Researcher: The target is a putative transposase, possibly just one domain of it: MIMNKRSKRYTDEFKMLILELLEEGRTKKSLENEYGVATTTIRKWEKEFKGIIDKKYNANEALNEIMALKRKLQQEMDKNKKLEKELEPKELDIDILKKASAILMKK

The starting design is an 82-residue minibinder: QSLEEVIELLKILIEEVKSGKATELFRFAFGLFVRRDAFKFLSPEEREEVKKGGGSARDLAKNPKKAIEYLEKALKLVEKKQ

Co-folded model of the target and the binder:
């Protein structure tokens, strides 16, 4: 195994401390000066943690959209069934009139 | 993020923590971003009310019960803004 200074292994607790201080108003530069963590590293941690929330939020947003589309589809299917129900007696009426017309028009 | 989107996210987060699926890192991340997004709709006094029972984001990460209390307080106050 080869130890590399560039690949420092910060504890999750330390990362959380830095990110919490950043959220409380500290600048990345002030944190770099006090704790010795490069601003690029702090920015990387920001993206990592924000990405956790964005991924979960986007996944649930997509699910909600699918459920809304399913509800709309069901409403359209119900509407179609209702229209078919209303059309059926009218089709019967037309069929009766056609048969009556055929009887009256004997050749 | 809209008020309605923040409310829905808070509800999702509360259920995730209650279900036991939320990891320590997940609760921390939520503590930071929900606080950032939800607190935009809260007065300074309301923000302090939420913080009184929940502690820091790191405390929420380590204590799921505190995380639930924190999120539920935030949700209750944000819902009043509708």
């Amino acid at each position: 195994m080869i130890m590399n200074k560039r690949s420092k292994r910060y504890t999750d607790e330390f990362k959380m401390l830095i990110l919490e201080l950043l959220e409380e108003g500290r600048t990345k530069k002030s944190l770099e000066n006090e704790y010795g963590v490069a601003t690029t590293t702090i920015r990387k941690w920001e993206k990592e943690f924000k990405g956790i929330i964005d991924k979960k939020y986007n996944a649930n947003e997509a699910l909600n959209e699918i459920m809304a589309l399913k509800r709309k589809l069901q409403q359209e299917m119900d509407k179609n069934k209702k229209l078919e129900k209303e059309l059926e007696p009218k089709e019967l009426d037309i069929d009766i009139l056609k048969k009556a017309s055929a009887i009256l028009m004997k050749k | 993020q809209s008020l309605e989107e923040v409310i829905e996210l808070l509800k999702i987060l509360i259920e995730e923590v209650k279900s036991g699926k939320a990891t320590e890192l997940f609760r921390f991340a939520f503590g930071l971003f929900v606080r950032r997004d939800a607190f935009k709709f809260l007065s300074p006094e309301e923000r302090e009310e939420v913080k009184k029972g929940g502690g820091s984001a790191r405390d929420l990460a380590k204590n799921p019960k505190k995380a639930i209390e924190y999120l539920e307080k935030a949700l209750k106050l944000v819902e009043k803004k509708q």

How does it sit?

Modeller: Every structure and outcome here is predicted, with no binding measurements behind it. The binder lies against a mostly helical surface. Its helix 2 covers target Met16, Leu19, Phe49, Ile52 and Ile53, helix 1 runs past target Lys56, Tyr57 and Asn60, and Arg58 on helix 4 pairs with target Glu20.

Researcher: Binder Phe26, on helix 2, rests against target Ile52 and Lys56. Is binding worse or better with F26E?

Modeller: Far better, by prediction, so this design becomes the incumbent, the base for further swaps. Glu26 keeps the Ile52 contact and forms a salt bridge with Lys56, while binder Arg36 gains one with target Glu46. An acid probably suits this positively charged spot better than an aromatic ring.

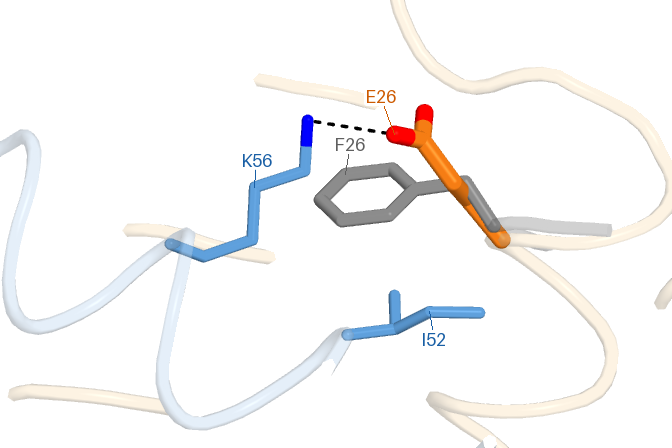
F26E, with the old side chain gray, the new one orange, and target Ile52 and Lys56 blue. The close-ups each come from a single predicted structure, whose polar contacts are dashed; some don't hold up in repeat predictions, and the text doesn't count them.

Researcher: Binder Ala29, also on helix 2, touches target Phe49 and Ile52. How does A29K compare with the incumbent?

Modeller: It probably underperforms by a wide margin, and alanine stays. No reliable binding arrangement emerges. A long, charged side chain likely cannot fit against that hydrophobic patch.

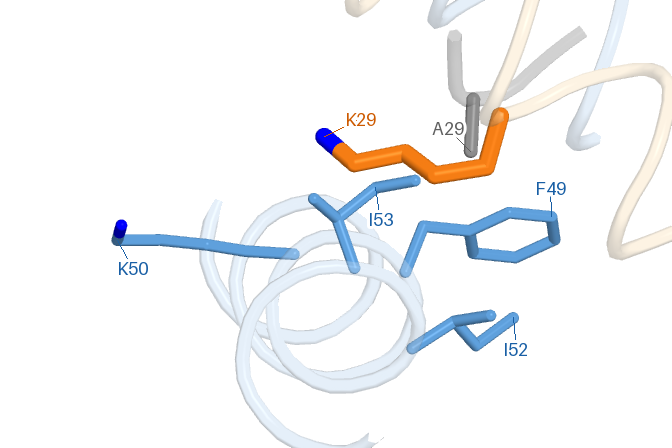
A29K beside target Phe49, Lys50, Ile52 and Ile53.

Researcher: The binder's terminal Gln1 has no lasting target contact. How does Q1W alter the interaction?

Modeller: The predicted strength is essentially unaltered, so the incumbent stands. Trp1 reaches target Asp54 and Tyr57, but contacts from a flexible chain end may be worth little.

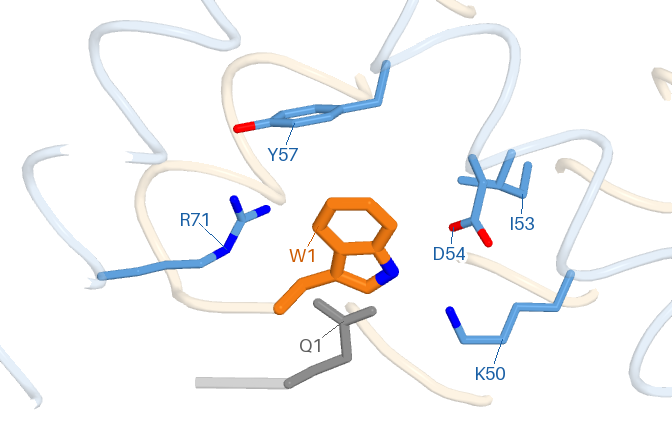
Q1W near target Asp54 and Tyr57.

Researcher: Binder Glu8, on helix 1, lies against target Met67. Will E8L let the binder engage more strongly?

Modeller: No, about as strongly in the prediction, and it is not kept. Leu8 finds no stable partner, suggesting that the Met67 contact contributes little.

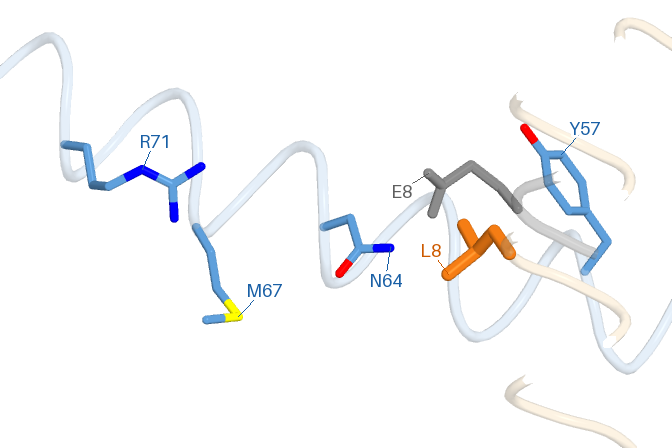
E8L near target Asn64 and Met67.

Researcher: Would E8W, at that same spot beside Met67, hurt how the binder sticks?

Modeller: No, no real effect is expected, and Glu8 stays. The ring spreads over target Leu63, Ile66 and Met67, yet the added hydrophobic contact brings no evident benefit.

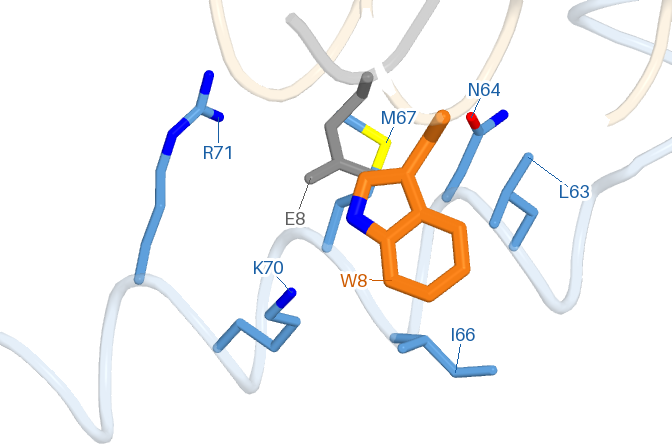
E8W with target Leu63, Ile66 and Met67.

Researcher: Binder Glu26 meets target Ile52 and Lys56, while Phe28, on helix 2, covers target Met16, Leu19 and Phe49. What would you expect E26F with F28Y to do to binding?

Modeller: I expect them to weaken it greatly, so both are dropped. The binder has no dependable placement. Restoring Phe26 undoes a large gain and could explain the fall, leaving the effect of the tyrosine hydroxyl unknown.

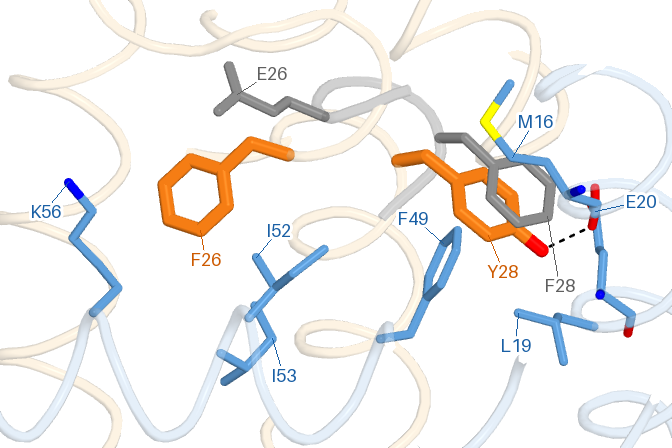
E26F and F28Y among target Met16, Leu19, Phe49, Ile52 and Lys56.

Researcher: Back at binder Glu8, next to target Met67, is binding worse or better with E8I?

Modeller: Neither, as modelled, and the incumbent remains. Ile8 touches target Leu63, Asn64 and Met67, but this position seems indifferent to hydrophobic side chains.

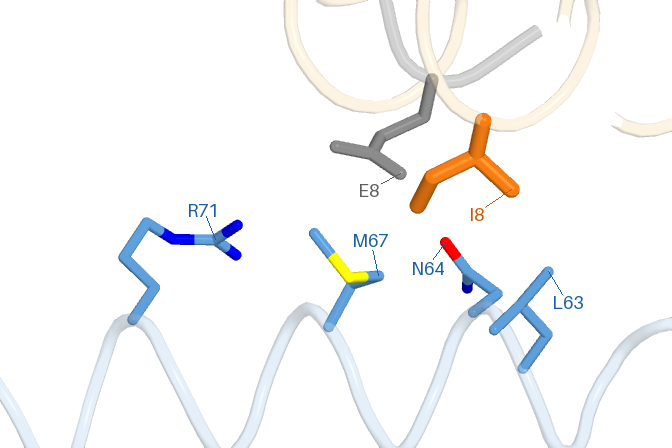
E8I with target Leu63, Asn64 and Met67.

Researcher: Binder Ser56, in a loop, hydrogen-bonds to target Glu20. How does S56Y, together with E8S at the Met67 contact, compare with the incumbent?

Modeller: The design probably matches it, and neither swap is kept. Tyr56 leans on Glu20, and Ser8 only grazes target Tyr57. Packing may make up for the lost hydrogen bond.

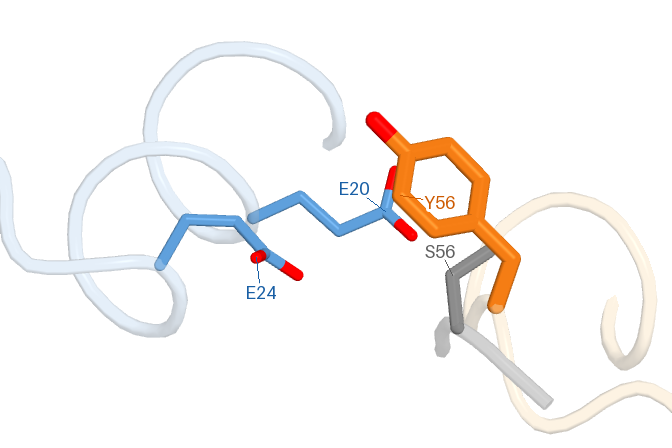
S56Y near target Glu20 and Glu24.

Researcher: Binder Leu25, on helix 2, contacts target Asp12, Phe49 and Ile52. How does L25K alter the interaction?

Modeller: The predicted interaction is enhanced, and Lys25 joins the incumbent. It retains those contacts and forms salt bridges with target Asp12 and Glu48. Its carbon chain probably stands in for leucine while its charged tip satisfies the acids, outweighing any repulsion from nearby target Lys15.

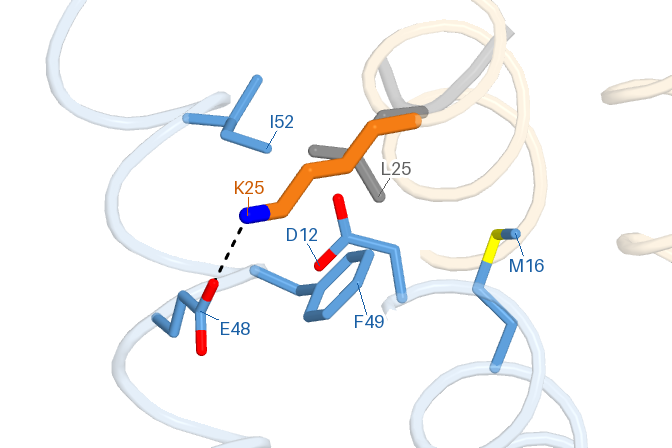
L25K among target Asp12, Glu48, Phe49 and Ile52.

Researcher: Binder Gln1 now hydrogen-bonds to target Tyr57, and Leu9, on helix 1, touches target Lys56 and Tyr57. Will Q1E with L9M make the binder engage more strongly?

Modeller: No, computed binding is about the same, so neither carries forward. Glu1 lets go of Tyr57, while Met9 keeps leucine's partners, apparently an adequate hydrophobic substitute.

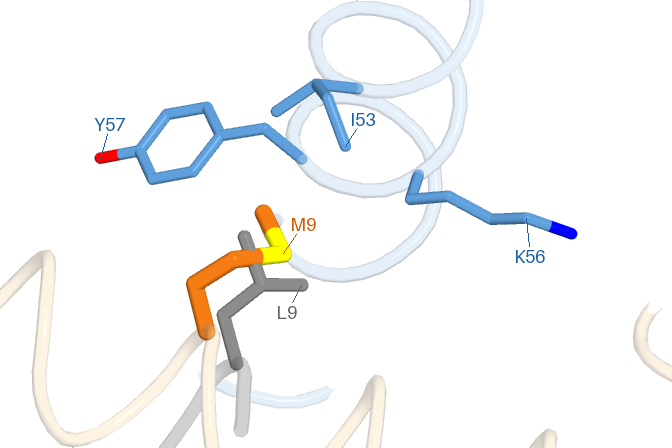
L9M beside target Ile53, Lys56 and Tyr57.

Researcher: Binder Glu5, on helix 1, rests on target Leu63 and Met67. Would E5D hurt?

Modeller: No, the prediction shows no real effect, and Glu5 stays. The shorter acid hydrogen-bonds to target Tyr57 instead, plausibly an even trade.

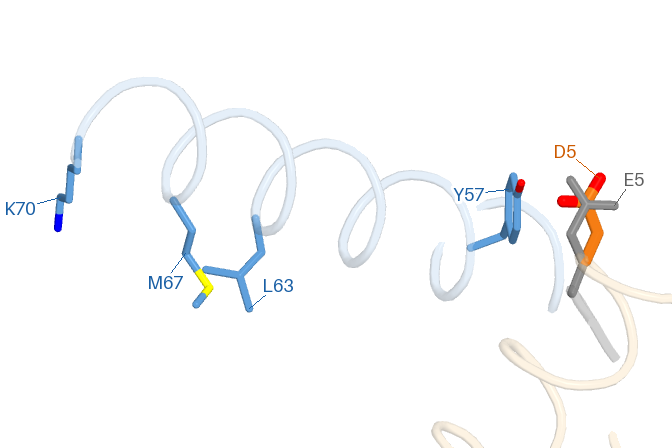
E5D with target Tyr57, Leu63 and Met67.

Researcher: Binder Ile12, on helix 1, touches target Asn60, and Ala57, on helix 4, makes a backbone hydrogen bond with target Glu20. What should I12V with A57L do to binding?

Modeller: They are expected to strengthen it, and both enter the incumbent. Val12 still meets Asn60, Leu57 lies against target Glu23, and binder Glu24 picks up target Met16. The larger leucine may add useful packing, but neither swap can be credited alone.

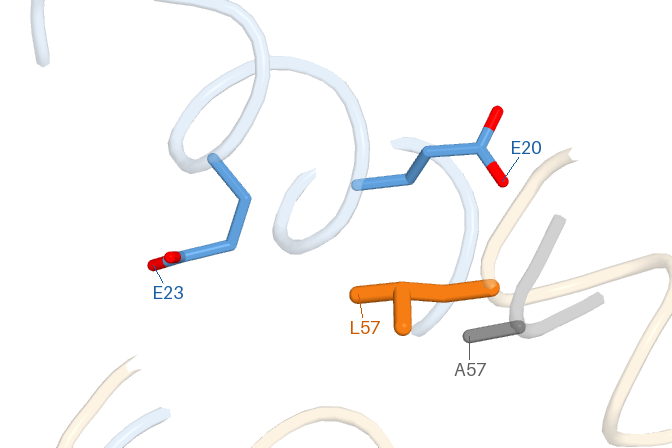
A57L beside target Glu20 and Glu23.

Researcher: Binder Phe28 now covers target Met16, Leu19, Glu20 and Phe49. Is binding worse or better with F28K?

Modeller: Far worse in the prediction, so Phe28 stays. Lys28 touches target Asp12 and Met16 but loses Leu19, Glu20 and Phe49. A slender, charged side chain probably cannot fill the largely hydrophobic site the ring occupies.

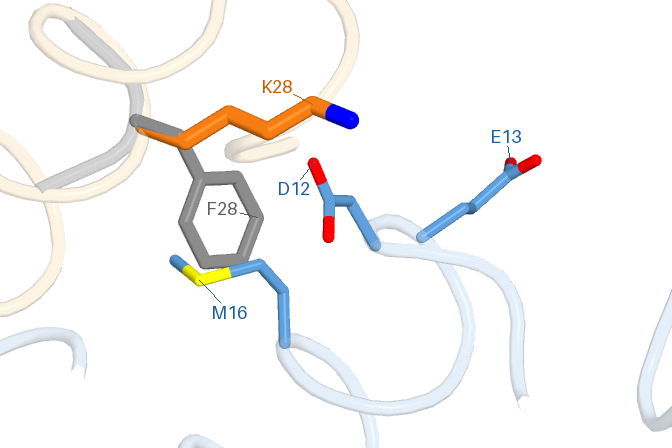
F28K, with the old binder laid onto the new pose, near target Asp12, Glu13 and Met16.

Researcher: Binder Glu26 touches target Ile52 and pairs with Lys56. How does E26D compare with the incumbent?

Modeller: It probably performs on a par, and Glu26 is retained. Asp26 merely brushes Ile52 and lacks the salt bridge. The earlier gain may therefore owe more to general negative charge, or to removing phenylalanine, than to that particular bridge.

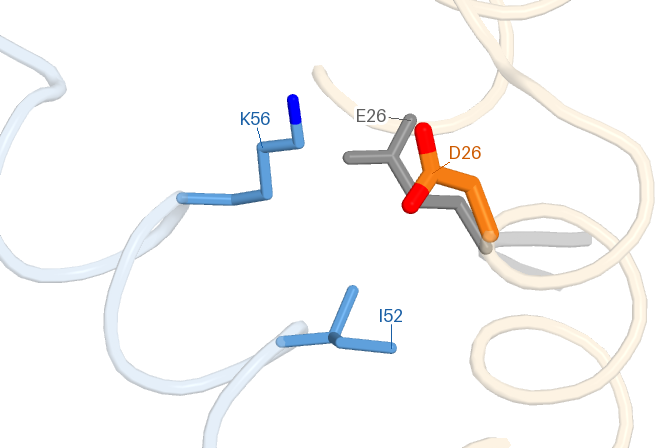
E26D near target Ile52 and Lys56.

Researcher: Binder Glu16, on helix 1, also pairs with target Lys56, and binder Glu24, on helix 2, touches target Met16. How do E16K and E24Q alter the interaction?

Modeller: The modelled interaction is diminished, and both are discarded. Lys16 puts positive charge beside Lys56, while Gln24 hardly reaches Met16. Repulsion is a plausible cause, though the swaps' effects are not separated.

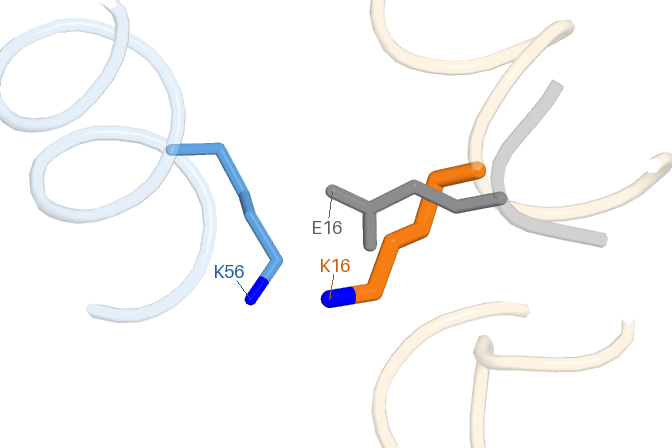
E16K beside target Lys56.

Researcher: On helix 2, binder Leu32 touches target Glu23, and Phe28 covers target Met16, Leu19, Glu20 and Phe49. Will F28V with L32F let the binder engage more strongly?

Modeller: No, much less strongly by prediction, so the incumbent holds. Val28 keeps only Met16 and Phe49, and Phe32 simply meets Glu23. A ring one turn along apparently cannot replace the packing lost at 28, and may do harm itself.

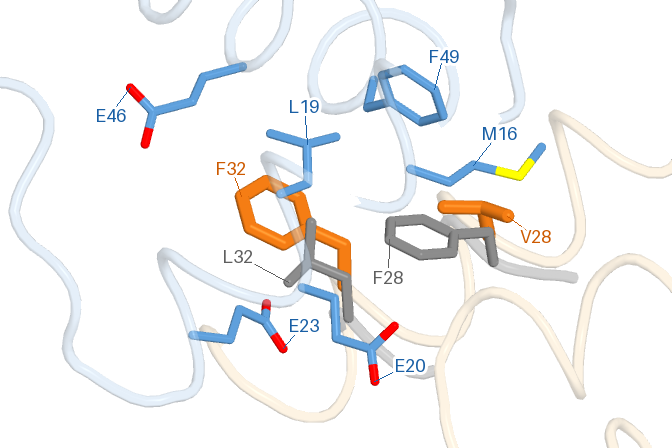
F28V and L32F among target Met16, Leu19, Glu20, Glu23 and Phe49.

Researcher: Would E16Q hurt, given binder Glu16's salt bridge to target Lys56?

Modeller: No, little change is predicted, and Glu16 remains. Gln16 hydrogen-bonds to Lys56, so a neutral polar partner seems sufficient here.

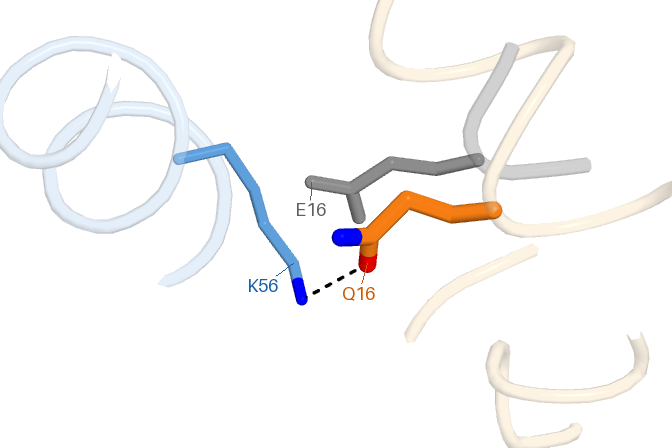
E16Q beside target Lys56.

Researcher: Binder Ala29 sits against target Phe49 and Ile52, and Leu32 against target Glu23. What would you expect from A29F with L32I?

Modeller: I expect much weaker binding, and neither is adopted. Phe29 keeps Phe49 but loses Ile52, while Ile32 still touches Glu23. Crowding at 29 would fit the lysine result, although isoleucine, less suited to helices than leucine, may contribute.

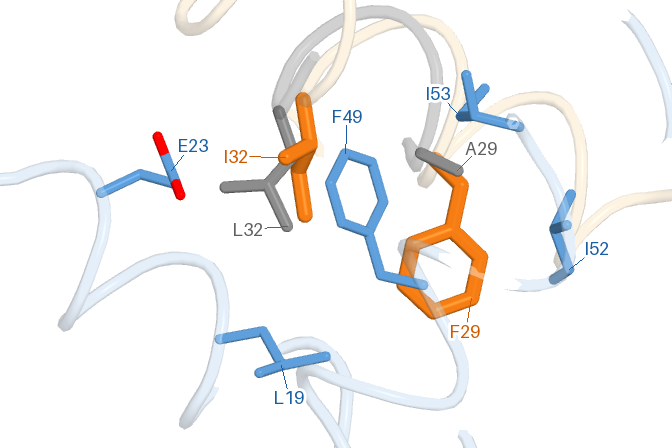
A29F and L32I near target Glu23, Phe49 and Ile52.

Researcher: Which design ranks best overall?

Modeller: The one carrying I12V, L25K, F26E and A57L, which ranks far above the start and has a confidently predicted interface: QSLEEVIELLKVLIEEVKSGKATEKERFAFGLFVRRDAFKFLSPEEREEVKKGGGSLRDLAKNPKKAIEYLEKALKLVEKKQ

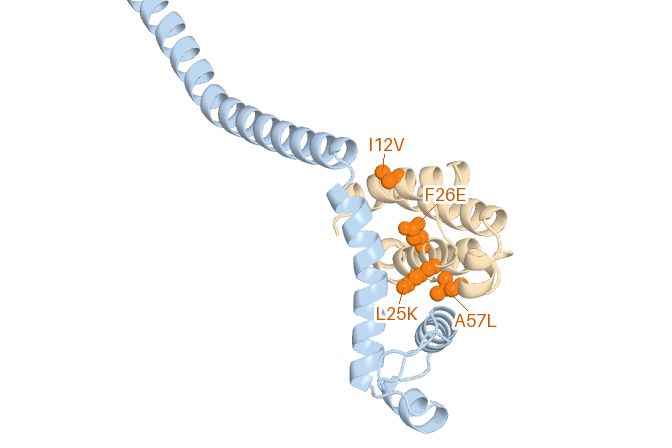
The whole complex, with the target pale blue, the binder pale orange, and the I12V, L25K, F26E and A57L side chains as orange spheres.

Researcher: What does this target want from a binder?

Modeller: The predictions favor an interface centred on binder helix 2, with Phe28 against target Met16, Leu19 and Phe49, and a small Ala29 against target Phe49 and Ile52. Around that core they favor complementary charges: lysine at binder 25 for target Asp12 and Glu48, and either acid at 26 near target Lys56. Binder position 16 accepts glutamate or glutamine, and Val12 and Leu57 help as a pair. Binder Arg36 and Arg58 meet target acids, though their importance is untested, while the swaps at 1, 5, 8, 9 and 56 change little.

The predictions argue against lysine at binder 28 or 29 and phenylalanine at 26. Less certainly, since these come from paired swaps, they also disfavor a small side chain at 28, a ring at 29, and positive charge at 16 facing target Lys56.